Engineer: What is the target, and where does the binder sit on it?

Analyst: It is a bacterial DUF1659 domain-containing protein. The site covers one face of a helix and a neighboring stretch of strand and loop.

Engineer: The binder is a nanobody of 113 residues, numbered sequentially rather than by an antibody scheme.

The target sequence is: MAVVEKDKNTQILYKVQTGTSAGDNSPTYSTRTLSNISPDITTADALELGQAVGSLQKFPLGSVYLRNTVEVVAGE

The starting nanobody is: DVQLVESGGGLVQPGGSLRLSCAASESISTIIYMAWYRQGPGEQRELVAVIFGGDQQKYADSVKGRFTISRDNAKNMVYLLMSNLRPEDTAVYYCNRGITGPWGQGTQVTVSS

A model of the two together, with the target as the first chain:
């Protein structure tokens, strides 16, 4: 019996620095999400889009992530 | 590669409106995102607007509320509707599907009284 993926949902997450930790002054980040991203997006295009959108807002951009969520089910 | 041709620029007075067009050589329904950039005299090229995920849009703060990016998949067109134009909007406007080029010739927008 094969296991198949279905209902792939793709998001880009990007972090923006909104503050610093009071304890050690390390950066603290808020995560922002771009939803309804094509599941065919390459990692290069995801980084470009995250950086492009990040440049449109005032907080320093941190990391960009590509998040894929799939349901795994038994195949027929 | 997708080829993109900008048009619709011109000379307009402050407070005026203009619609820029970007004609694509391939179907834009499969393109992950499209964007408008601009480059003013002596300035670096800056992102103005992006459309992605079907119909989601993000804008630079300097144009938010005045510019609208949209697309028409049937015509393979991306648009930038610019309203309440200001002298600081003067620039060459480029459309692109990324930031790495190649860049087209762009379309000049000049806002001057």
């Amino acid at each position: 019996m094969a296991v198949v993926e279905k209902d792939k949902n793709t998001q880009i997450l990007y972090k923006v620095q909104t503050g610093t930790s009071a304890g050690d002054n390390s950066p603290t980040y808020s995560t922002r999400t771009l939803s309804n991203i094509s599941p065919d997006i390459t990692t290069a295009d995801a980084l470009e889009l995250g950086q492009a959108v990040g440049s449109l807002q005032k907080f320093p951009l941190g990391s960009v992530y590509l998040r894929n969520t799939v349901e795994v089910v038994a195949g027929e | 590669d997708v080829q993109l041709v900008e048009s619709g620029g011109g000379l307009v007075q402050p407070g005026g409106s203009l619609r820029l067009s970007c004609a694509a050589s391939e179907s834009i329904s499969t393109i992950i995102y499209m964007a408008w950039y601009r480059q003013g005299p002596g300035e670096q090229r800056e992102l103005v607007a992006v459309i992605f995920g079907g119909d989601q849009q993000k804008y630079a703060d300097s144009v938010k509320g005045r510019f609208t990016i949209s697309r028409d998949n049937a015509k393979n067109m991306v648009y930038l509707l610019m309203s309440n134009l200001r002298p600081e909007d003067t620039a060459v406007y480029y459309c692109n599907r990324g930031i790495t080029g190649p860049w087209g010739q762009g379309t000049q927008v000049t806002v001057s009284s």

How do they meet?

Analyst: All structures and binding changes here are computed predictions, not measurements. In the nanobody's CDR1, I32 touches the target's I41, while Y33 lies against E48 and L49 and hydrogen-bonds to E48. In CDR2, F52 covers the target's L34, I37 and L49, Q56 hydrogen-bonds to the S35 backbone, and K58 rests on V53. Framework L47 meets the target's A52 and L56, and R97 in CDR3 forms a salt bridge with its D45.

Engineer: Call the best design so far the parent sequence. I need predicted binding at least as good at each step. Does Y33->N + G53->L clear that bar?

Analyst: No, it is predicted to fall short, and no reliable pose emerges. Asparagine may be too small and polar to replace Y33's ring against the target's E48 and L49, while leucine adds bulk near N36. Either could be responsible.

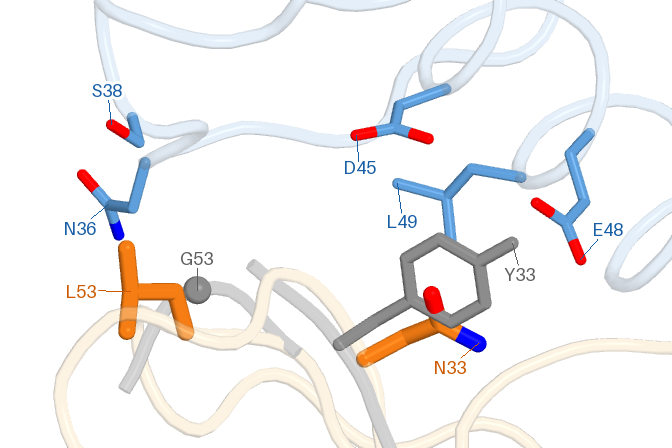
Y33->N + G53->L near the target's N36, E48 and L49, with old side chains gray, new ones orange and target residues blue. Dashes in these pictures mark polar contacts in a single prediction; a bond that most other predictions lack is treated as absent in the text.

Engineer: Does I32->V + G98->R + I99->L push predicted affinity up or down?

Analyst: Up, so this becomes the parent sequence. V32 keeps the target's I41 and adds D45 and L49. In CDR3, positions 98 and 99 previously only grazed the target's E48. Now R98 forms salt bridges with D45 and E48, while R97 loses its own. L99 hydrogen-bonds to E48 through its backbone and nestles against E48, Q51 and A52. Charge pairing and packing both plausibly help.

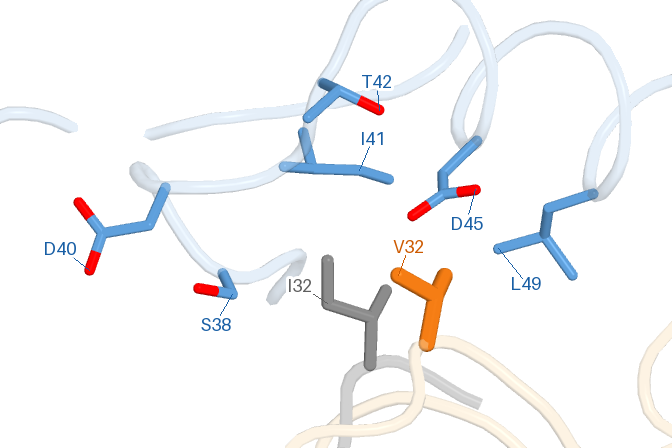
I32->V beside the target's I41, D45 and L49.

Engineer: If Y33->D + R97->M + R98->E were the only difference from the parent sequence, would modelled binding stay the same?

Analyst: No, it would drop sharply, with no dependable pose. The mutations remove a ring and two positive charges, and bring two acids toward the target's acidic D45 and E48. Repulsion and lost packing are likely causes.

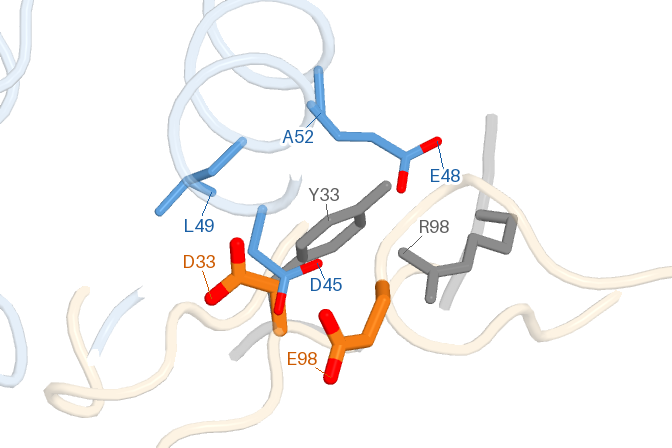
Y33->D + R98->E near the target's D45, E48 and L49, with the variant laid onto the earlier design's pose.

Engineer: How does V32->I + K58->E + R98->T compare in predicted affinity?

Analyst: It falls short of the parent sequence. T98 only brushes the target's E48, so the salt bridges are gone. I32 loses the target's L49, and L99 loses Q51, though E58 still rests on V53. The missing charge pairs are a plausible cause, but not an isolated one.

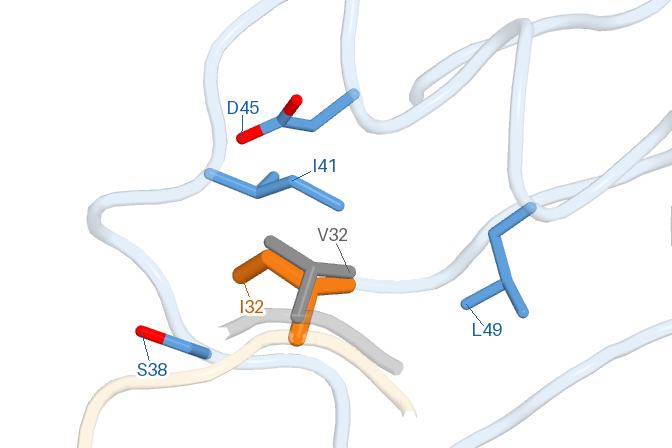
V32->I beside the target's I41, D45 and L49.

Engineer: Does Y33->P + G53->I at least match the parent sequence?

Analyst: No, it is predicted to fall far short, and its placement is uncertain. Proline constrains the backbone and probably cannot cover the target's E48, L49 and A52 as Y33 now does. Isoleucine may also crowd the loop around the target's N36.

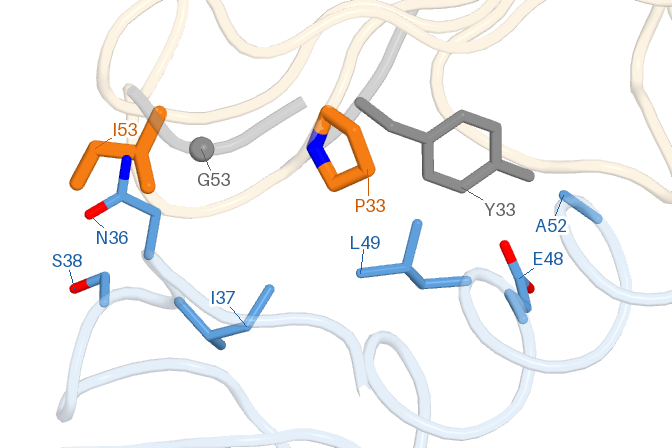
Y33->P + G53->I near the target's N36, I37, E48, L49 and A52.

Engineer: Which way does F52->L + Y59->H move expected affinity?

Analyst: Down, and the pose is unreliable. F52 spans the target's L34, I37 and L49, whereas Y59 in CDR2 hardly reaches L56. That makes the smaller side chain at 52 a suspect, though this step cannot separate the two.

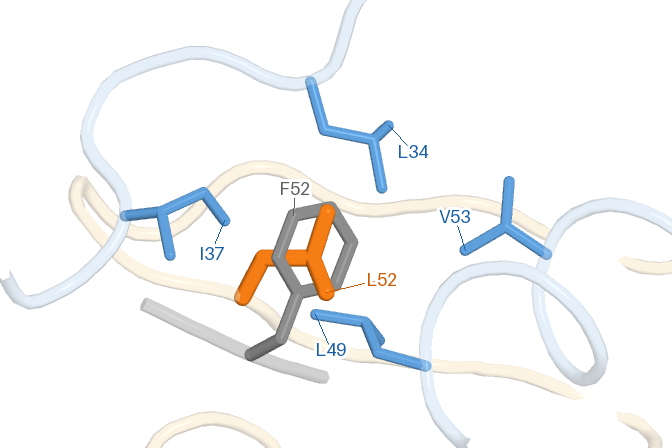
F52->L among the target's L34, I37, L49 and V53.

Engineer: With Y33->F + G54->E, would modelled binding remain the same?

Analyst: No, it would increase, and both mutations carry forward. F33 covers the target's E48, L49 and A52 just as tyrosine does, so the hydroxyl seems dispensable. Position 54 in CDR2 has no lasting contact before or after. The contacts don't explain the gain.

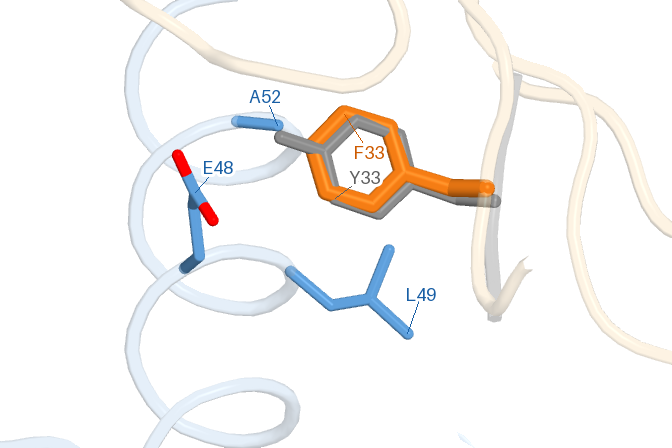
Y33->F against the target's E48, L49 and A52.

Engineer: How does Q56->L compare with this parent sequence?

Analyst: Its predicted affinity is lower. Glutamine hydrogen-bonds to the backbone of the target's S35, while leucine has no polar group to offer and only skims S35 and N36. With just one mutation, that lost bond is the likely reason.

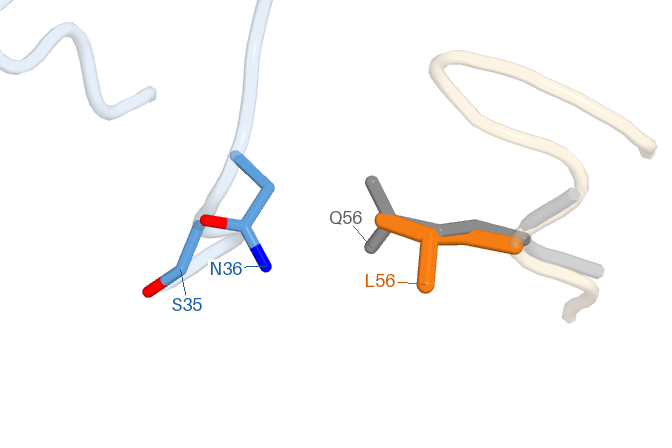
Q56->L beside the target's S35 and N36.

Engineer: Does F33->A + Q56->L hold the parent sequence's level?

Analyst: No, it is predicted to fall far below it, with no trustworthy pose. Q56->L alone costs less, so F33->A appears to add real damage. A methyl group would leave the target's E48, L49 and A52 largely uncovered.

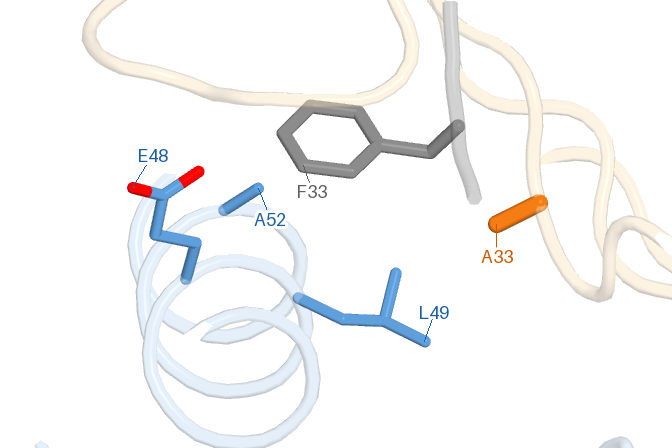
F33->A facing the target's E48, L49 and A52.

Engineer: Does V50->I + Q56->H + L99->V raise or lower predicted affinity?

Analyst: It lowers it. In CDR2, I50 settles against the target's V53, which valine only grazes, and H56 trades the S35 backbone bond for one to N36. The shorter V99 still touches the target's E48 but loses Q51, A52 and the backbone hydrogen bond. The losses seem to outweigh the new contacts.

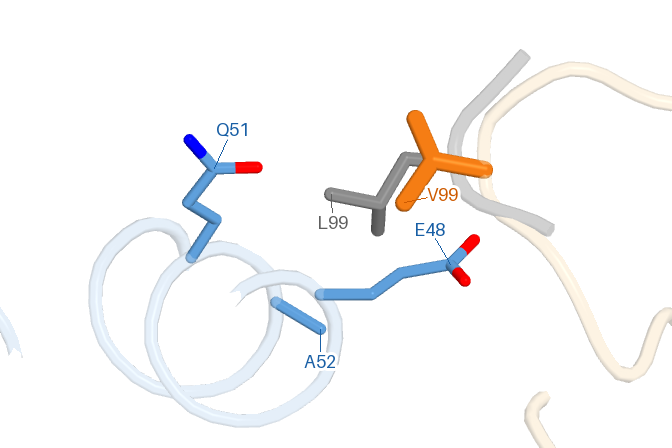
L99->V near the target's E48, Q51 and A52.

Engineer: Would F33->T + Y59->D leave modelled binding unchanged?

Analyst: No, it would fall steeply, and the complex has no convincing pose. Threonine offers little surface to the target's E48, L49 and A52. Y59 makes only marginal contact with the target's L56, but a charge there could also contribute.

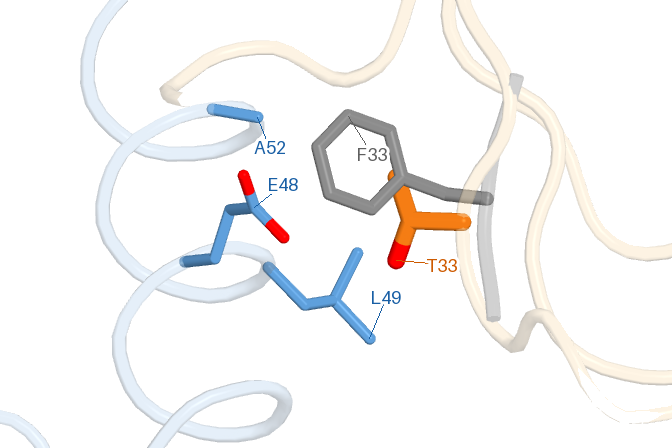
F33->T facing the target's E48, L49 and A52.

Engineer: How does F52->L on its own compare?

Analyst: It is predicted to trail the parent sequence. Leucine keeps the target's L34 and L49 but no longer reaches I37, and the nanobody's V32 loses D45. This hydrophobic patch seems to need the breadth of the ring.

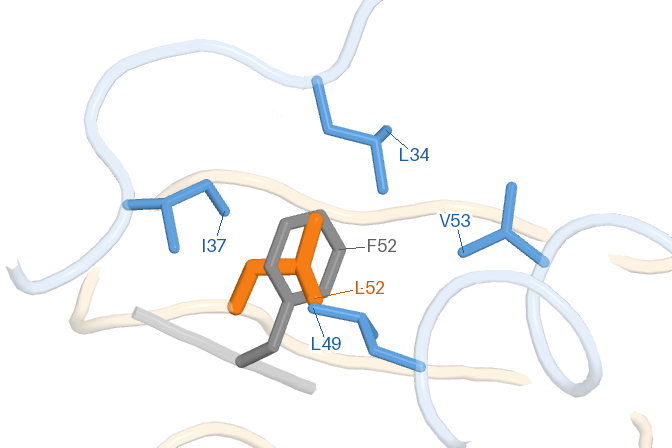
F52->L alone, among the target's L34, I37, L49 and V53.

Engineer: Is F33->H + Y59->E + L99->I at least as good as the parent sequence?

Analyst: No, the prediction is much worse. The smaller, more polar H33 keeps the target's E48 and L49 but loses A52, and E59 stays at the fringe of L56. I99 holds no stable contact, so branching next to the backbone may fit here less well than leucine's shape.

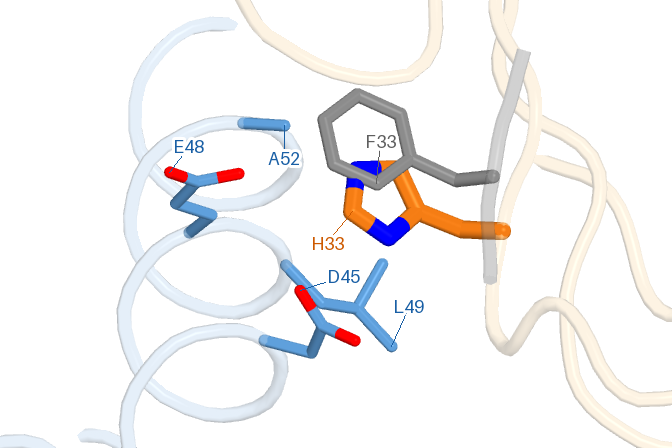
F33->H beside the target's D45, E48, L49 and A52.

Engineer: Does F33->I + L99->D send expected affinity up or down?

Analyst: Far down. I33 touches the target's D45, E48 and L49 but misses A52. D99 gives up all of leucine's contacts, perhaps because the target's E48 repels it. As in the previous step, neither position reaches A52.

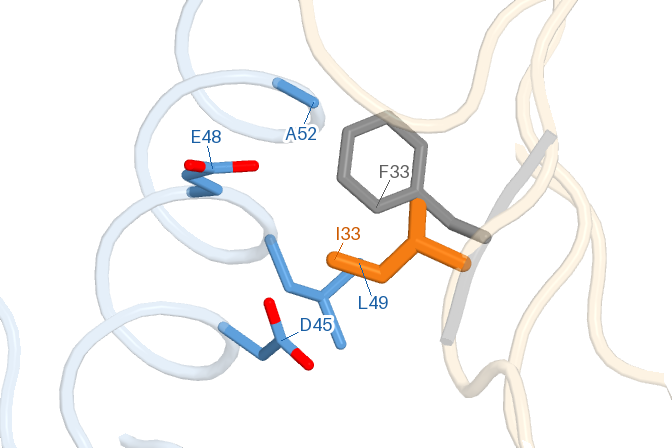
F33->I beside the target's D45, E48, L49 and A52.

Engineer: If L99->Y were the only mutation, would modelled binding be the same?

Analyst: No, it would decrease. Tyrosine lies against the target's Q51 and hydrogen-bonds to it, but loses the E48 backbone bond and the packing on E48 and A52. The larger ring apparently cannot sit where leucine does.

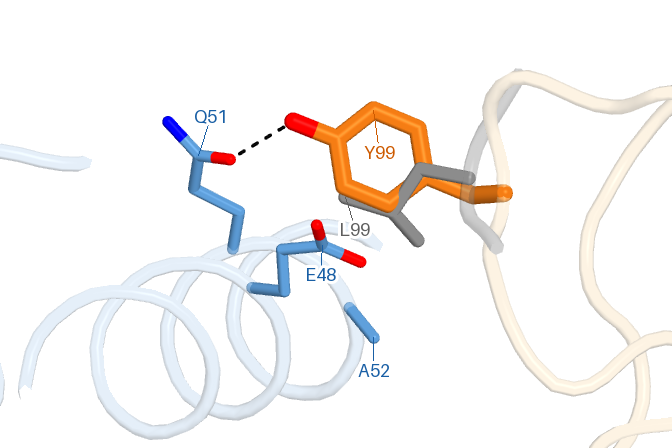
L99->Y near the target's E48, Q51 and A52.

Engineer: Where does V50->Y stand against the parent sequence?

Analyst: Far below it in predicted affinity, with no credible pose. V50 sits just at the edge of contact with the target's L49, V53 and L56. That gap is probably too narrow for tyrosine, which would force the surfaces apart.

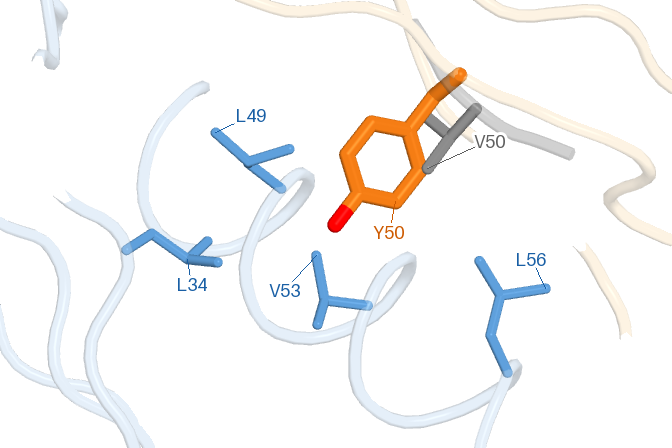
V50->Y facing the target's L34, L49, V53 and L56.

Engineer: Does I31->F meet the bar?

Analyst: Yes, it is predicted to surpass it, giving a new parent sequence. Neither residue at this CDR1 position touches the target consistently, and the neighboring V32 loses the target's I41. The loop's shape may shift, but the contacts leave the improvement unexplained.

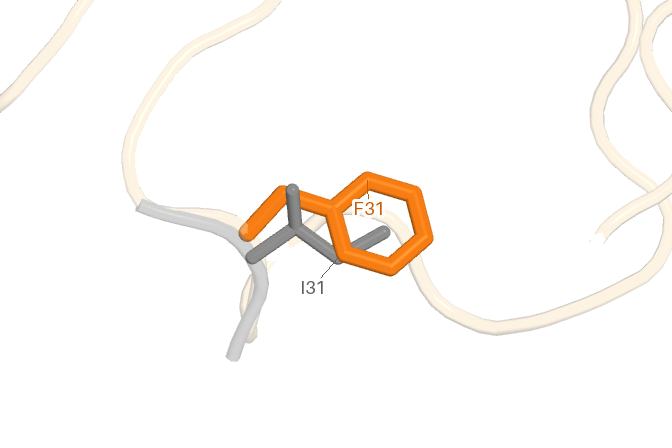
I31->F, with no target residue close enough to be drawn.

Engineer: Which direction does V32->Y + F52->L + L99->Y take predicted affinity?

Analyst: Steeply down, and the pose is unresolved. F52->L and L99->Y each lose ground alone in earlier steps. Tyrosine at 32 may add crowding where valine fits against the target's D45 and L49, though its share is unknown.

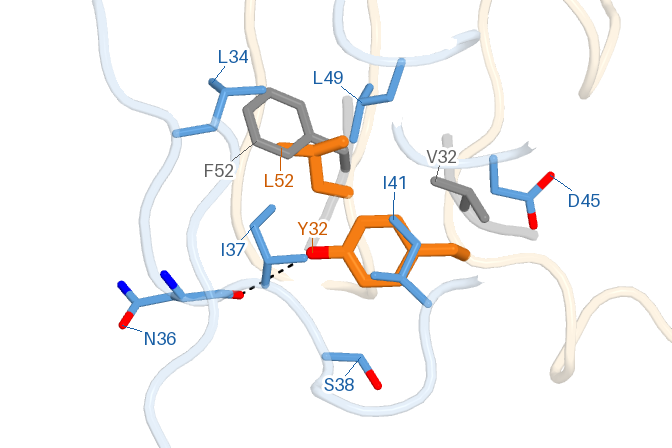
V32->Y + F52->L near the target's L34, I37, D45 and L49.

Engineer: Would G53->S + Q57->T + K58->R keep modelled binding where it is?

Analyst: No, it would increase, and all three carry forward. S53 touches the target's I37, where glycine has no steady contact. R58 rests on the target's V53 as lysine does, and position 57 stays out of contact. The small added side chain at 53 is a plausible contributor, but nothing isolates it.

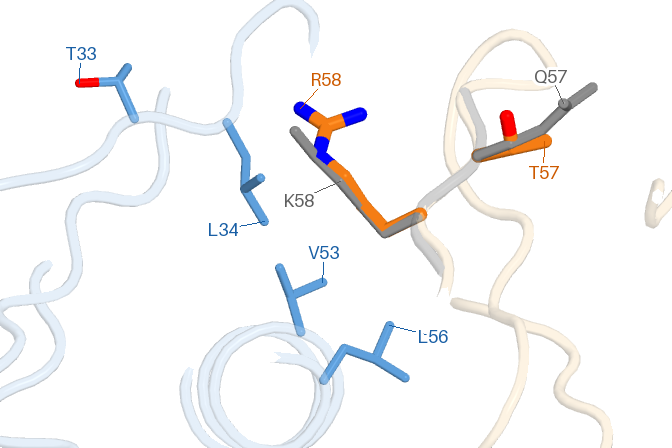
Q57->T + K58->R near the target's T33, L34, V53 and L56.

Engineer: Which design is best overall?

Analyst: That last one. It has a confident modelled interface and is predicted to bind far better than the start. It carries I31->F + I32->V + Y33->F + G53->S + G54->E + Q57->T + K58->R + G98->R + I99->L.

Its sequence is: DVQLVESGGGLVQPGGSLRLSCAASESISTFVFMAWYRQGPGEQRELVAVIFSEDQTRYADSVKGRFTISRDNAKNMVYLLMSNLRPEDTAVYYCNRRLTGPWGQGTQVTVSS

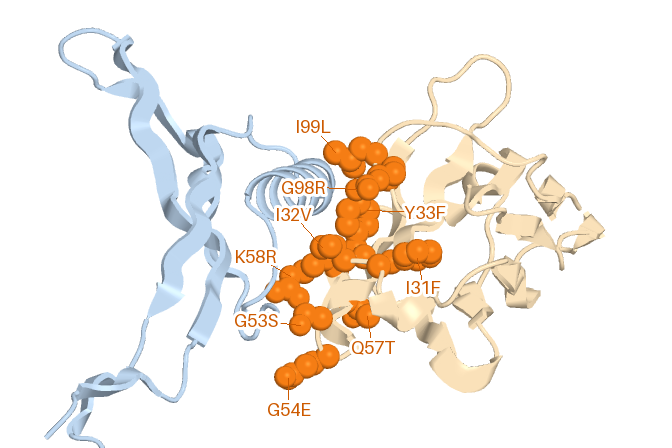
The whole final complex, with the target pale blue, the binder pale orange and side chains that differ from the start as orange spheres.

Engineer: So what does this target want from a binder?

Analyst: The predictions favor hydrophobic cover with a few well-placed polar groups. Phenylalanine at binder position 33 covers the target's E48, L49 and A52, and another at 52 spans L34, I37 and L49. Leucine at 99 fits against the target's E48, Q51 and A52 and makes a backbone hydrogen bond. Arginine at 98 pairs with the target's D45 and E48, and glutamine at 56 bonds to the S35 backbone.

Around these, the binder's V32, L47, V50, S53 and R58 complete the packing. Its F31 is also favored, for reasons the contacts don't show.

The predictions argue against leucine at 52 or 56 and tyrosine at 50 or 99, each unfavorable alone. On evidence from combined mutations, they also discourage replacing the benzene ring at 33, adding bulk at 32 or 53, putting valine or isoleucine at 99, and placing acids opposite the target's D45 and E48.